# Nanobody variants against a putative Holliday junction resolvase

The nanobody covers a surface of a putative Holliday junction resolvase formed by a helix near the C-terminus and the strands and loops beside it. Every effect on binding described here, like every structure, is computed rather than measured.

Target sequence: MIPPEYAYDILAIDPGTDTLGASLLRLDVRVEDIELLYAGTWHASRRYDPDGDIALGYGNRAARIQEHRRSLTTLLQEYQPQAVACETPFIGRFKQSGMALSELFSAIQTTVIDFDPTVSFLGVDNRSAKRAVGIMTSRVGKDDVRQKVLNLMNITPRNGVVLANLDEHAIDSIAVGYFAAELLFEEWRILDDHRNGKVGTKRR

Starting nanobody: QLQLVESGGGLVQAGGSMRLSCAASGSTYLDTMGWHRQAPGKQRELVAAIMLGLIFNDDSVKGRFTISRDNTKNTVYLQMNSLKVEDTAVYYCARTKSYGPEPDYWGQGTQVTVSS

Predicted complex (target, then binder):
Amino acid sequence: MIPPEYAYDILAIDPGTDTLGASLLRLDVRVEDIELLYAGTWHASRRYDPDGDIALGYGNRAARIQEHRRSLTTLLQEYQPQAVACETPFIGRFKQSGMALSELFSAIQTTVIDFDPTVSFLGVDNRSAKRAVGIMTSRVGKDDVRQKVLNLMNITPRNGVVLANLDEHAIDSIAVGYFAAELLFEEWRILDDHRNGKVGTKRR
Amino acid sequence: QLQLVESGGGLVQAGGSMRLSCAASGSTYLDTMGWHRQAPGKQRELVAAIMLGLIFNDDSVKGRFTISRDNTKNTVYLQMNSLKVEDTAVYYCARTKSYGPEPDYWGQGTQVTVSS
């Protein structure tokens, strides 16, 4: 069991218009190990009521966003993380998809604020998440991200999580969380060095 | 240019409590924010630091001091409880940029004096 002063929980989110990939990473900052306490995919397209007031009045997209907010709230209540790391939207050739993802990103951030404004919220771009798991090229298929995540040596599944059984959305959320984890591990190393009186060493 | 302004220092009896504040002029969201102190004739030392809610405490203040951050106000706090005379120092707020090895911005400092 990780002593509370060294434990840090990150809820990582891969937002999609129909799906919400999510994972819960418990960091041990002493030894830079990660316990994966949860990983899964929430399907707003299967959960919203297409004949409900929101869908009829505001459209199916708005209804799906509200289901994502409910799913996120459930995860926040269950795990009480210190931080949420969420992939930032990419606006590419298809403007409608980019606008929908931007709306969802804002809804996710607002949901975290409403839950507890002291919870840290970190936006993570797709390239940063991929680089964190070892992908250095822009030509990456979904199987490439999966293989990199499966080969991470410092992540241990818990609570019946089986990495090989996860879909692409849950896998992508782990990459998002892994970037945030590496950021925190690096900063802990720097702070720990300061405790031992090694202040002033330059870094690149 | 980032500016850091400390407040909340002063005179307090041993065993008492005090809360320091550090207001930043811009976002420090991804940065490591820290409190350092310098007693007369001593080197400046790291007391506590915070990054994305991850908290580091020096052993000399563990269990007595609590660092926290309010990102909506760009403000970092140091709650100091069970104060001792040896906690007497000038306390400085500092920012270390993400991936930086050392602080690059410092506040002006606030005096904390603990009387017996």

Numbering runs sequentially along each chain, without an antibody scheme. All swaps are in the nanobody, and each candidate is compared with the parent, the best design so far.

Candidate 1. Grafting Leu52Phe, Tyr99Leu and Glu102Arg onto the starting design loosens its predicted grip on the target. In the parent, CDR2 Leu52 hydrogen-bonds through its backbone to target Tyr8 and Ser120. In CDR3, Tyr99 rests on target Leu183 and makes a backbone hydrogen bond to Glu187, while Glu102 grazes target His194. The candidate cannot be placed reliably, so its contacts are unknown, and the parent stays.

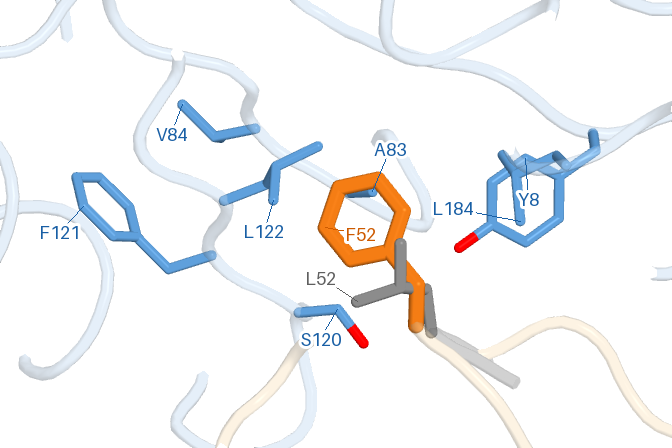
Leu52Phe near target Tyr8, Ser120 and Leu122, with the old side chain gray, the new one orange and target residues blue. The close-ups each come from a single predicted structure, whose polar contacts are dashed; the text follows the consensus of the predictions, so the two can differ.

Candidate 2. Predicted affinity after Thr32Ile stands below that of the parent. Thr32, in CDR1, hydrogen-bonds to Glu187 on the target helix. No dependable model of the new complex emerges, but isoleucine has no hydroxyl to offer the carboxylate, which plausibly accounts for the loss.

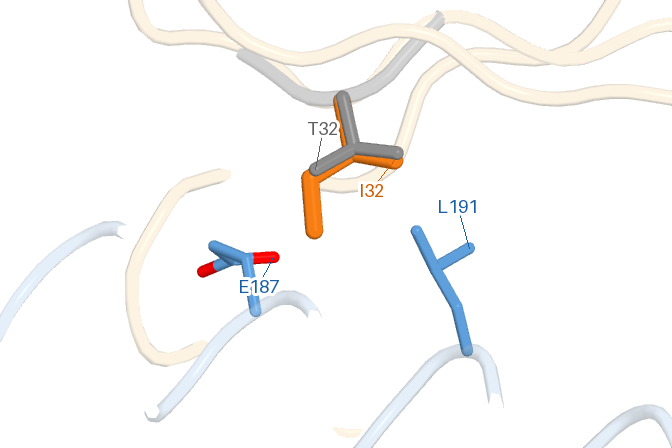
Thr32Ile laid onto the parent's pose, beside target Glu187 and Leu191.

Candidate 3. Incorporating Tyr29Phe is expected to reduce affinity. CDR1 Tyr29 hydrogen-bonds to the backbone of target Phe121, in a strand. The candidate's placement is uncertain, but the swap removes only the hydroxyl, suggesting that the ring alone is not enough here.

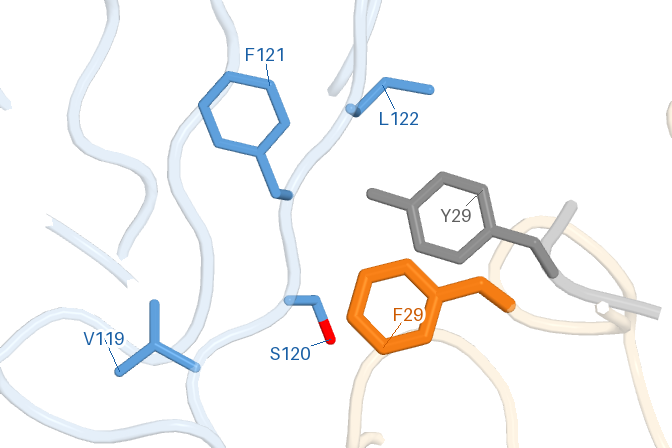
Tyr29Phe beside target Ser120, Phe121 and Leu122.

Candidate 4. Grafting Leu52Phe alone onto the parent loosens its modelled grip. Besides its backbone bonds, Leu52 lays its side chain against target Ser120. A rigid ring may disturb that arrangement, though there is no trustworthy pose to confirm it. This swap could also have contributed to the result of candidate 1.

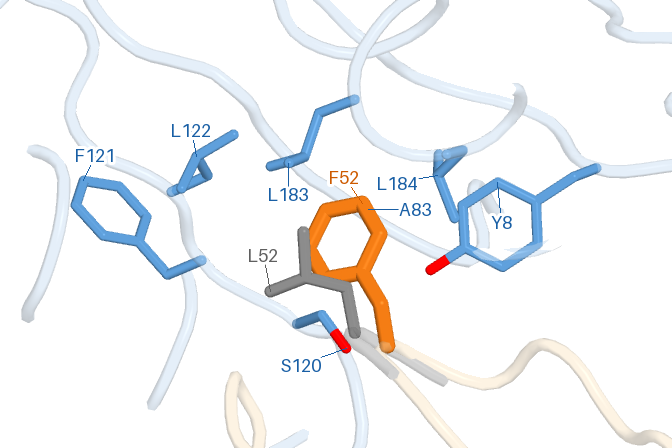
Leu52Phe among target Tyr8, Ser120, Leu183 and Leu184.

Candidate 5. Computed affinity after Met51Phe stands far above that of the parent. Met51, in CDR2, lies against target Leu183 and Glu187. Phe51 lies against target Leu184 and Glu187, and nanobody Tyr99 gains contact with target Glu186. A broad, rigid ring probably fills this largely nonpolar patch of helix better than flexible methionine. This candidate becomes the parent.

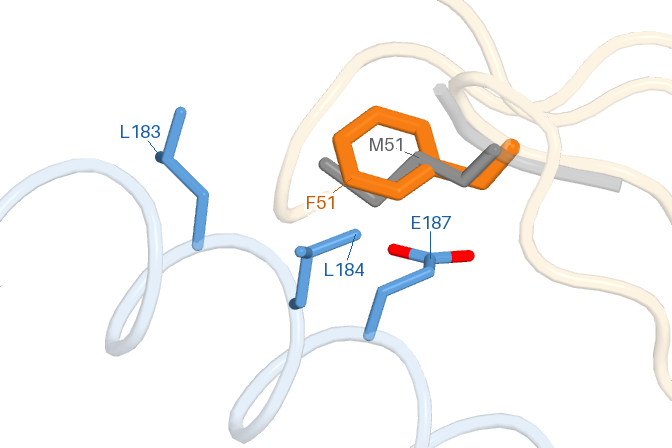
Met51Phe beside target Leu183, Leu184 and Glu187.

Candidate 6. Incorporating Leu30Tyr, Leu52Trp and Phe56Trp is predicted to reduce affinity. CDR1 Leu30 only brushes target Leu122, whereas Tyr30 hydrogen-bonds to the target's Phe121 backbone. Trp52 keeps the leucine's contacts and adds target Leu122, Leu183 and Leu184. In CDR2, Trp56 covers target Trp188, Leu191, Asp192 and Arg195, just as Phe56 does. Meanwhile CDR3 Pro101 loses its backbone bond to target His194. The added bulk may shift the interface, but no single swap can be blamed, and none is kept.

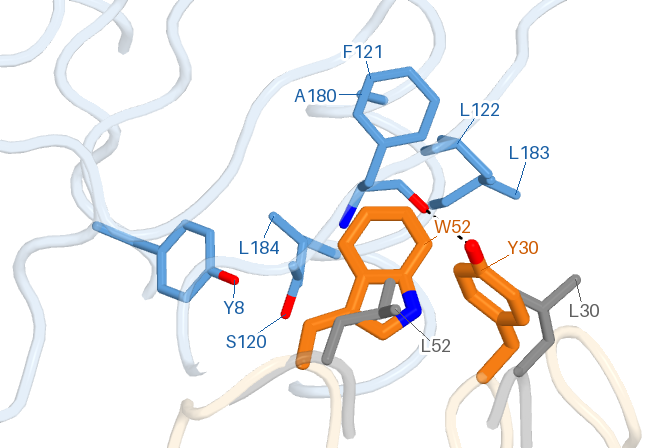
Leu52Trp and Leu30Tyr near target Ser120, Phe121, Leu122 and Leu184.

Candidate 7. Grafting Tyr29Phe, Phe56Val and Tyr99Gly onto the parent weakens its predicted hold. Phe29 loses the bond to target Phe121, consistent with candidate 3. The shorter Val56 no longer reaches target Asp192, and framework Asp59 loses its salt bridge to target Arg195. Gly99 trades the tyrosine's contact with target Leu183 and Glu186 for a backbone bond to Glu187. The losses appear to outweigh that gain.

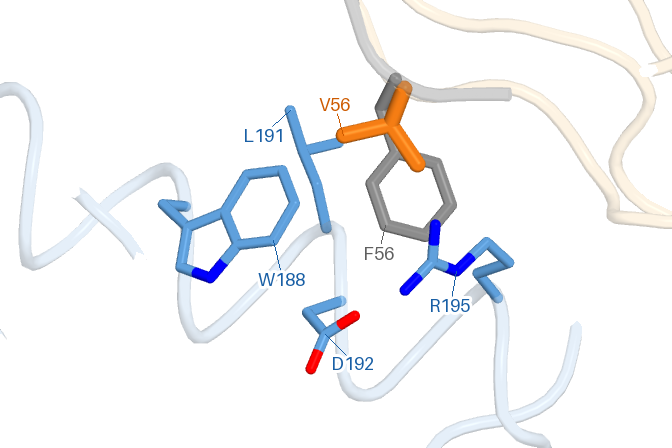
Phe56Val beside target Trp188, Leu191, Asp192 and Arg195.

Candidate 8. Modelled affinity after Leu54Arg, Tyr99Phe and Pro101Tyr stands far below that of the parent. CDR2 Leu54 nestles among target Tyr8, Leu184 and Trp188, a hydrophobic cluster likely to suit a charge poorly. The other swaps alter residues that meet target Leu183, Glu186 and His194. Without a credible complex or separate swaps, the cause stays open.

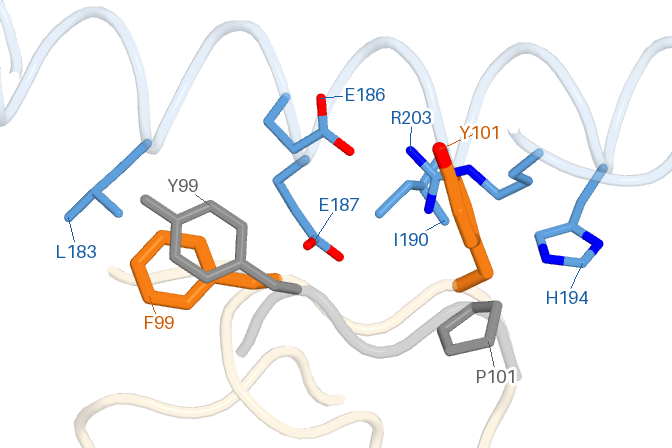
Tyr99Phe and Pro101Tyr laid onto the parent's pose, near target Leu183, Glu186 and His194.

Candidate 9. Incorporating Ile55Thr, Asn57Tyr and Tyr99Gly is expected to boost affinity. In CDR2, position 55 skims target Trp188 both before and after, while Tyr57 makes a backbone hydrogen bond to target Arg195, which Asn57 hardly reaches. Gly99 again exchanges side-chain packing for a backbone bond to target Glu187, and framework Leu46 gains contact with target Leu191. The backbone bonds may seat the loops better along the helix, though the credit cannot be divided. All three swaps carry forward.

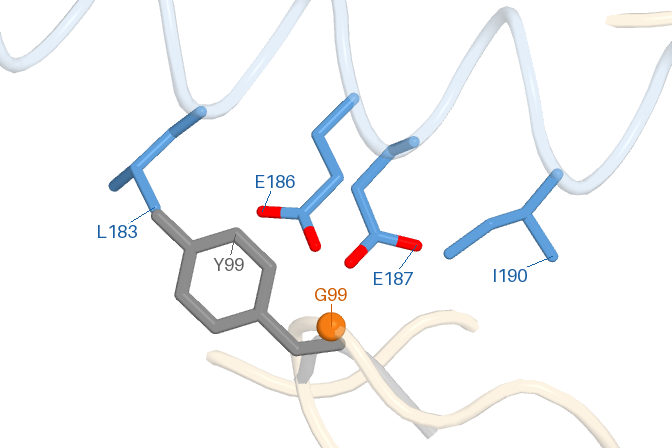
Tyr99Gly near target Leu183, Glu186, Glu187 and Ile190.

Candidate 10. Grafting Ala49Leu onto the new parent greatly loosens its computed grip. Ala49, in CDR2, sets its methyl group against target Leu191. The candidate has no well-defined binding position, and the likeliest reading is that leucine is too large for this close approach.

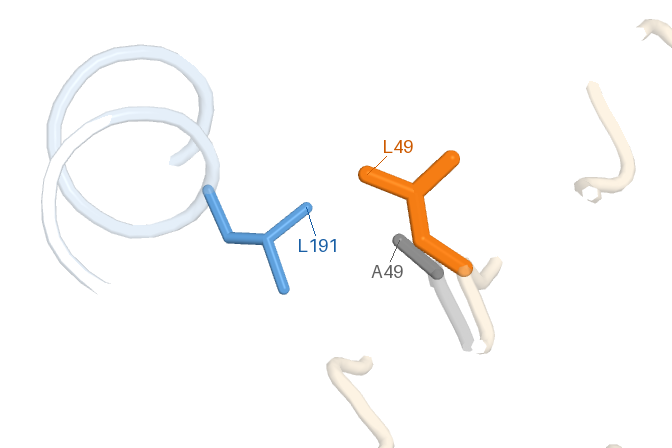
Ala49Leu beside target Leu191.

Candidate 11. Predicted affinity after Thr55Tyr and Pro101Phe stands far below that of the parent. Locally little changes: Tyr55 still skims target Trp188, and Phe101 keeps the backbone bond to target His194. Farther away, nanobody Tyr29 and Gly99 lose their hydrogen bonds to target Phe121 and Glu187, with Tyr29 leaning on target Leu122 instead. Nanobody Thr32 moves its packing from target Leu191 to Glu187. Together these changes suggest a less favorable seating.

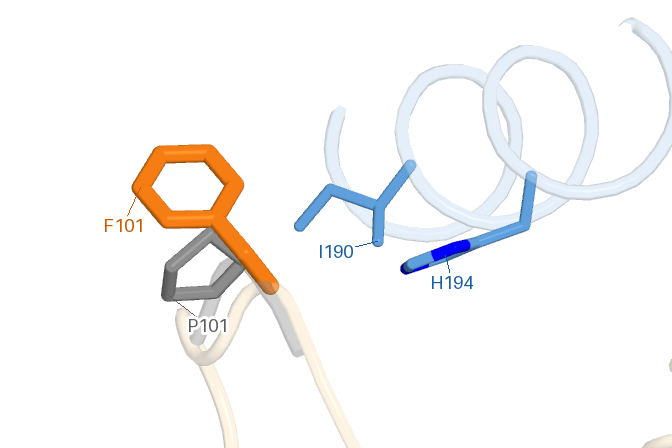
Pro101Phe near target Ile190 and His194.

Candidate 12. Incorporating Thr32Tyr, Phe56Trp and Gly100Tyr is predicted to reduce affinity sharply. Tyr32 keeps contact with target Leu191 but loses the bond to Glu187, and nanobody Leu46 leaves target Leu191. Trp56 extends to target His194, while CDR3 position 100 stays at the fringe of target Ile190. Candidate 2 makes the loss of Thr32 a reasonable suspect, though it is not isolated here.

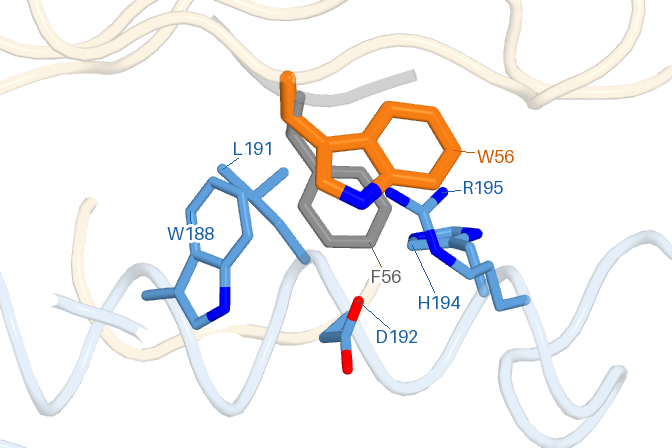
Phe56Trp among target Trp188, Leu191, Asp192, His194 and Arg195.

Candidate 13. Grafting Phe51Met, Gly53Asn and Phe56Leu onto the parent greatly weakens its modelled hold. Two rings that lie on the target helix disappear, including Phe51, which in this parent spans target Leu183, Leu184 and Glu187. CDR2 Gly53 only brushes target Tyr8 and Ser120. The new contacts cannot be assigned, but reversing the swap of candidate 5 probably contributes.

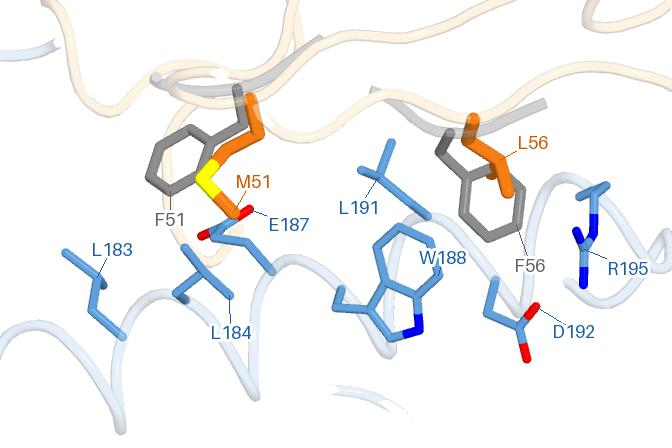
Phe56Leu and Phe51Met near target Leu184, Glu187, Trp188 and Leu191.

Candidate 14. Computed affinity after Thr55Tyr alone stands far below that of the parent. Both side chains scarcely meet target Trp188, so local contacts do not explain the drop. Elsewhere, nanobody Thr32 and Leu46 lose target Leu191, and Leu54 loses target Val29, while nanobody Leu30 and Thr32 gain packing against target Leu122 and Glu187, respectively. The effect seems indirect, and this swap could suffice to explain candidate 11.

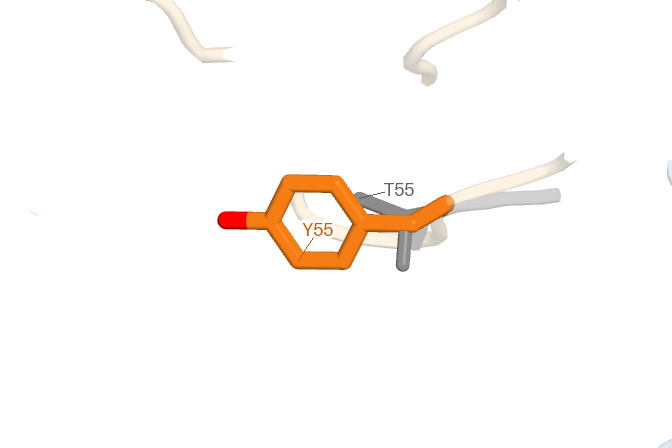
Thr55Tyr, with no target residue close enough to be drawn.

Candidate 15. Incorporating Tyr29Ser, Phe51Gly and Phe56Ser is expected to reduce affinity steeply. The parent's rings reach the target's Phe121 backbone and cover its helix from Leu183 to Arg195. No reliable complex results, and such small replacements presumably leave much of that surface uncovered.

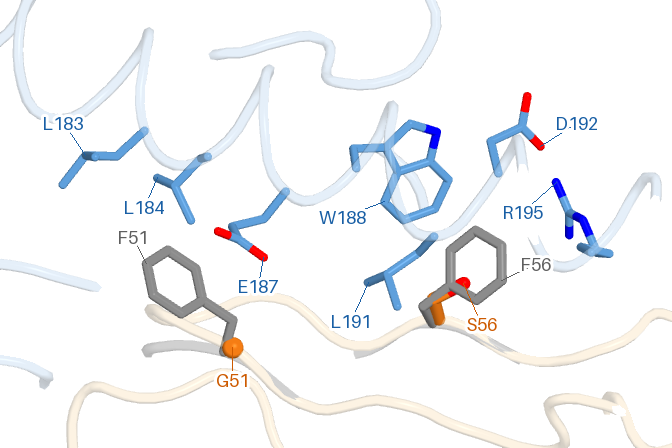
Phe56Ser and Phe51Gly laid onto the parent's pose, near target Leu184, Glu187, Trp188 and Arg195.

Candidate 16. Grafting Tyr29Lys, Phe51Ala and Ser98Gly onto the parent loosens its predicted grip by a wide margin. CDR3 Ser98 has only glancing contact with target Leu183 and Glu187, so removing the Tyr29 hydroxyl and the Phe51 ring seems the likelier cause. The candidate's pose is too uncertain to check this.

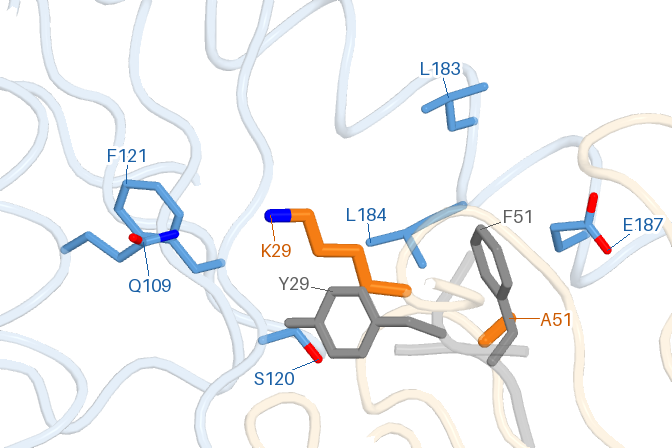
Phe51Ala and Tyr29Lys near target Phe121, Leu183, Leu184 and Glu187.

Candidate 17. Modelled affinity after Ala49Gly and Phe51Ser stands far below that of the parent. The swaps remove the methyl group facing target Leu191 and replace the ring facing target Leu183 and Leu184 with a small polar group. Lost hydrophobic contact is a plausible reason, although the binding geometry is unresolved.

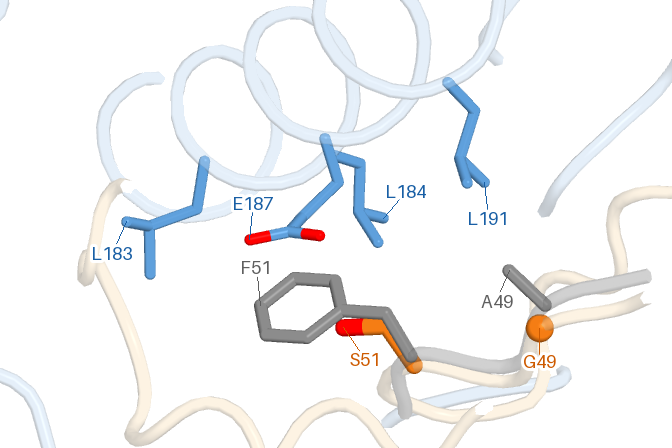
Phe51Ser and Ala49Gly near target Leu183, Leu184, Glu187 and Leu191.

Candidate 18. Incorporating Phe56Trp and Gly100Ser is predicted to boost affinity. Trp56 keeps the phenylalanine's contacts, adds target His194 and hydrogen-bonds to target Asp192, presumably through its indole NH. Ser100, like glycine, only grazes target Ile190. Nanobody Leu46 loses target Leu191, and Pro101 loses its backbone bond to target His194. Trp56 lacks the Asp192 bond in candidates 6 and 12, so its value may depend on the surrounding swaps, and Ser100 may also contribute. Both swaps are kept.

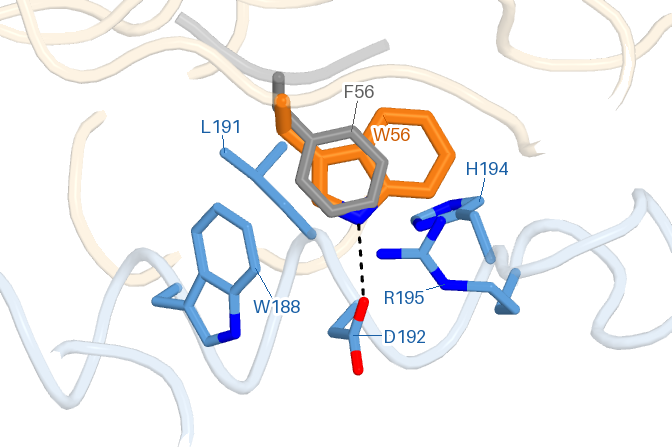
Phe56Trp beside target Trp188, Leu191, Asp192, His194 and Arg195.

Candidate 18 is the best design overall, carrying Met51Phe, Ile55Thr, Phe56Trp, Asn57Tyr, Tyr99Gly and Gly100Ser. Its predicted binding is far better than that of the start, and its interface is modelled with confidence.

Final nanobody: QLQLVESGGGLVQAGGSMRLSCAASGSTYLDTMGWHRQAPGKQRELVAAIFLGLTWYDDSVKGRFTISRDNTKNTVYLQMNSLKVEDTAVYYCARTKSGSPEPDYWGQGTQVTVSS

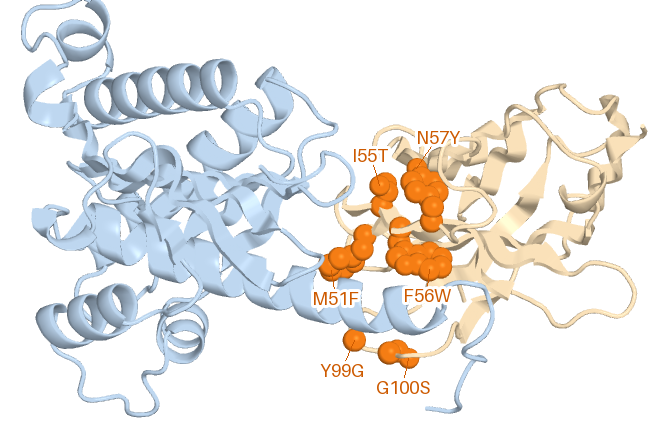
The whole final complex, with the target pale blue, the nanobody pale orange and side chains that differ from the start as orange spheres.

Against this target, the predictions favor a hydrophobic CDR2 face along the helix. That means a small alanine at 49 against target Leu191, a phenyl ring at 51 over target Leu183, Leu184 and Glu187, leucines at 52 and 54 near the strands, and a large aromatic at 56, where tryptophan can also bond to target Asp192. Phe51 has the clearest support, because its gain appears in isolation.

Around that face, they favor polar anchors: hydroxyls on Tyr29 and Thr32 for the target's Phe121 backbone and Glu187, backbone bonds from positions 57 and 99 to target Arg195 and Glu187, and the salt bridge from Asp59 to target Arg195. They disfavor removing those hydroxyls, shrinking 51, and adding bulk at 49, 52 or 55. On the weaker evidence of combined swaps, they also disfavor a charge at 54 and a smaller side chain at 56.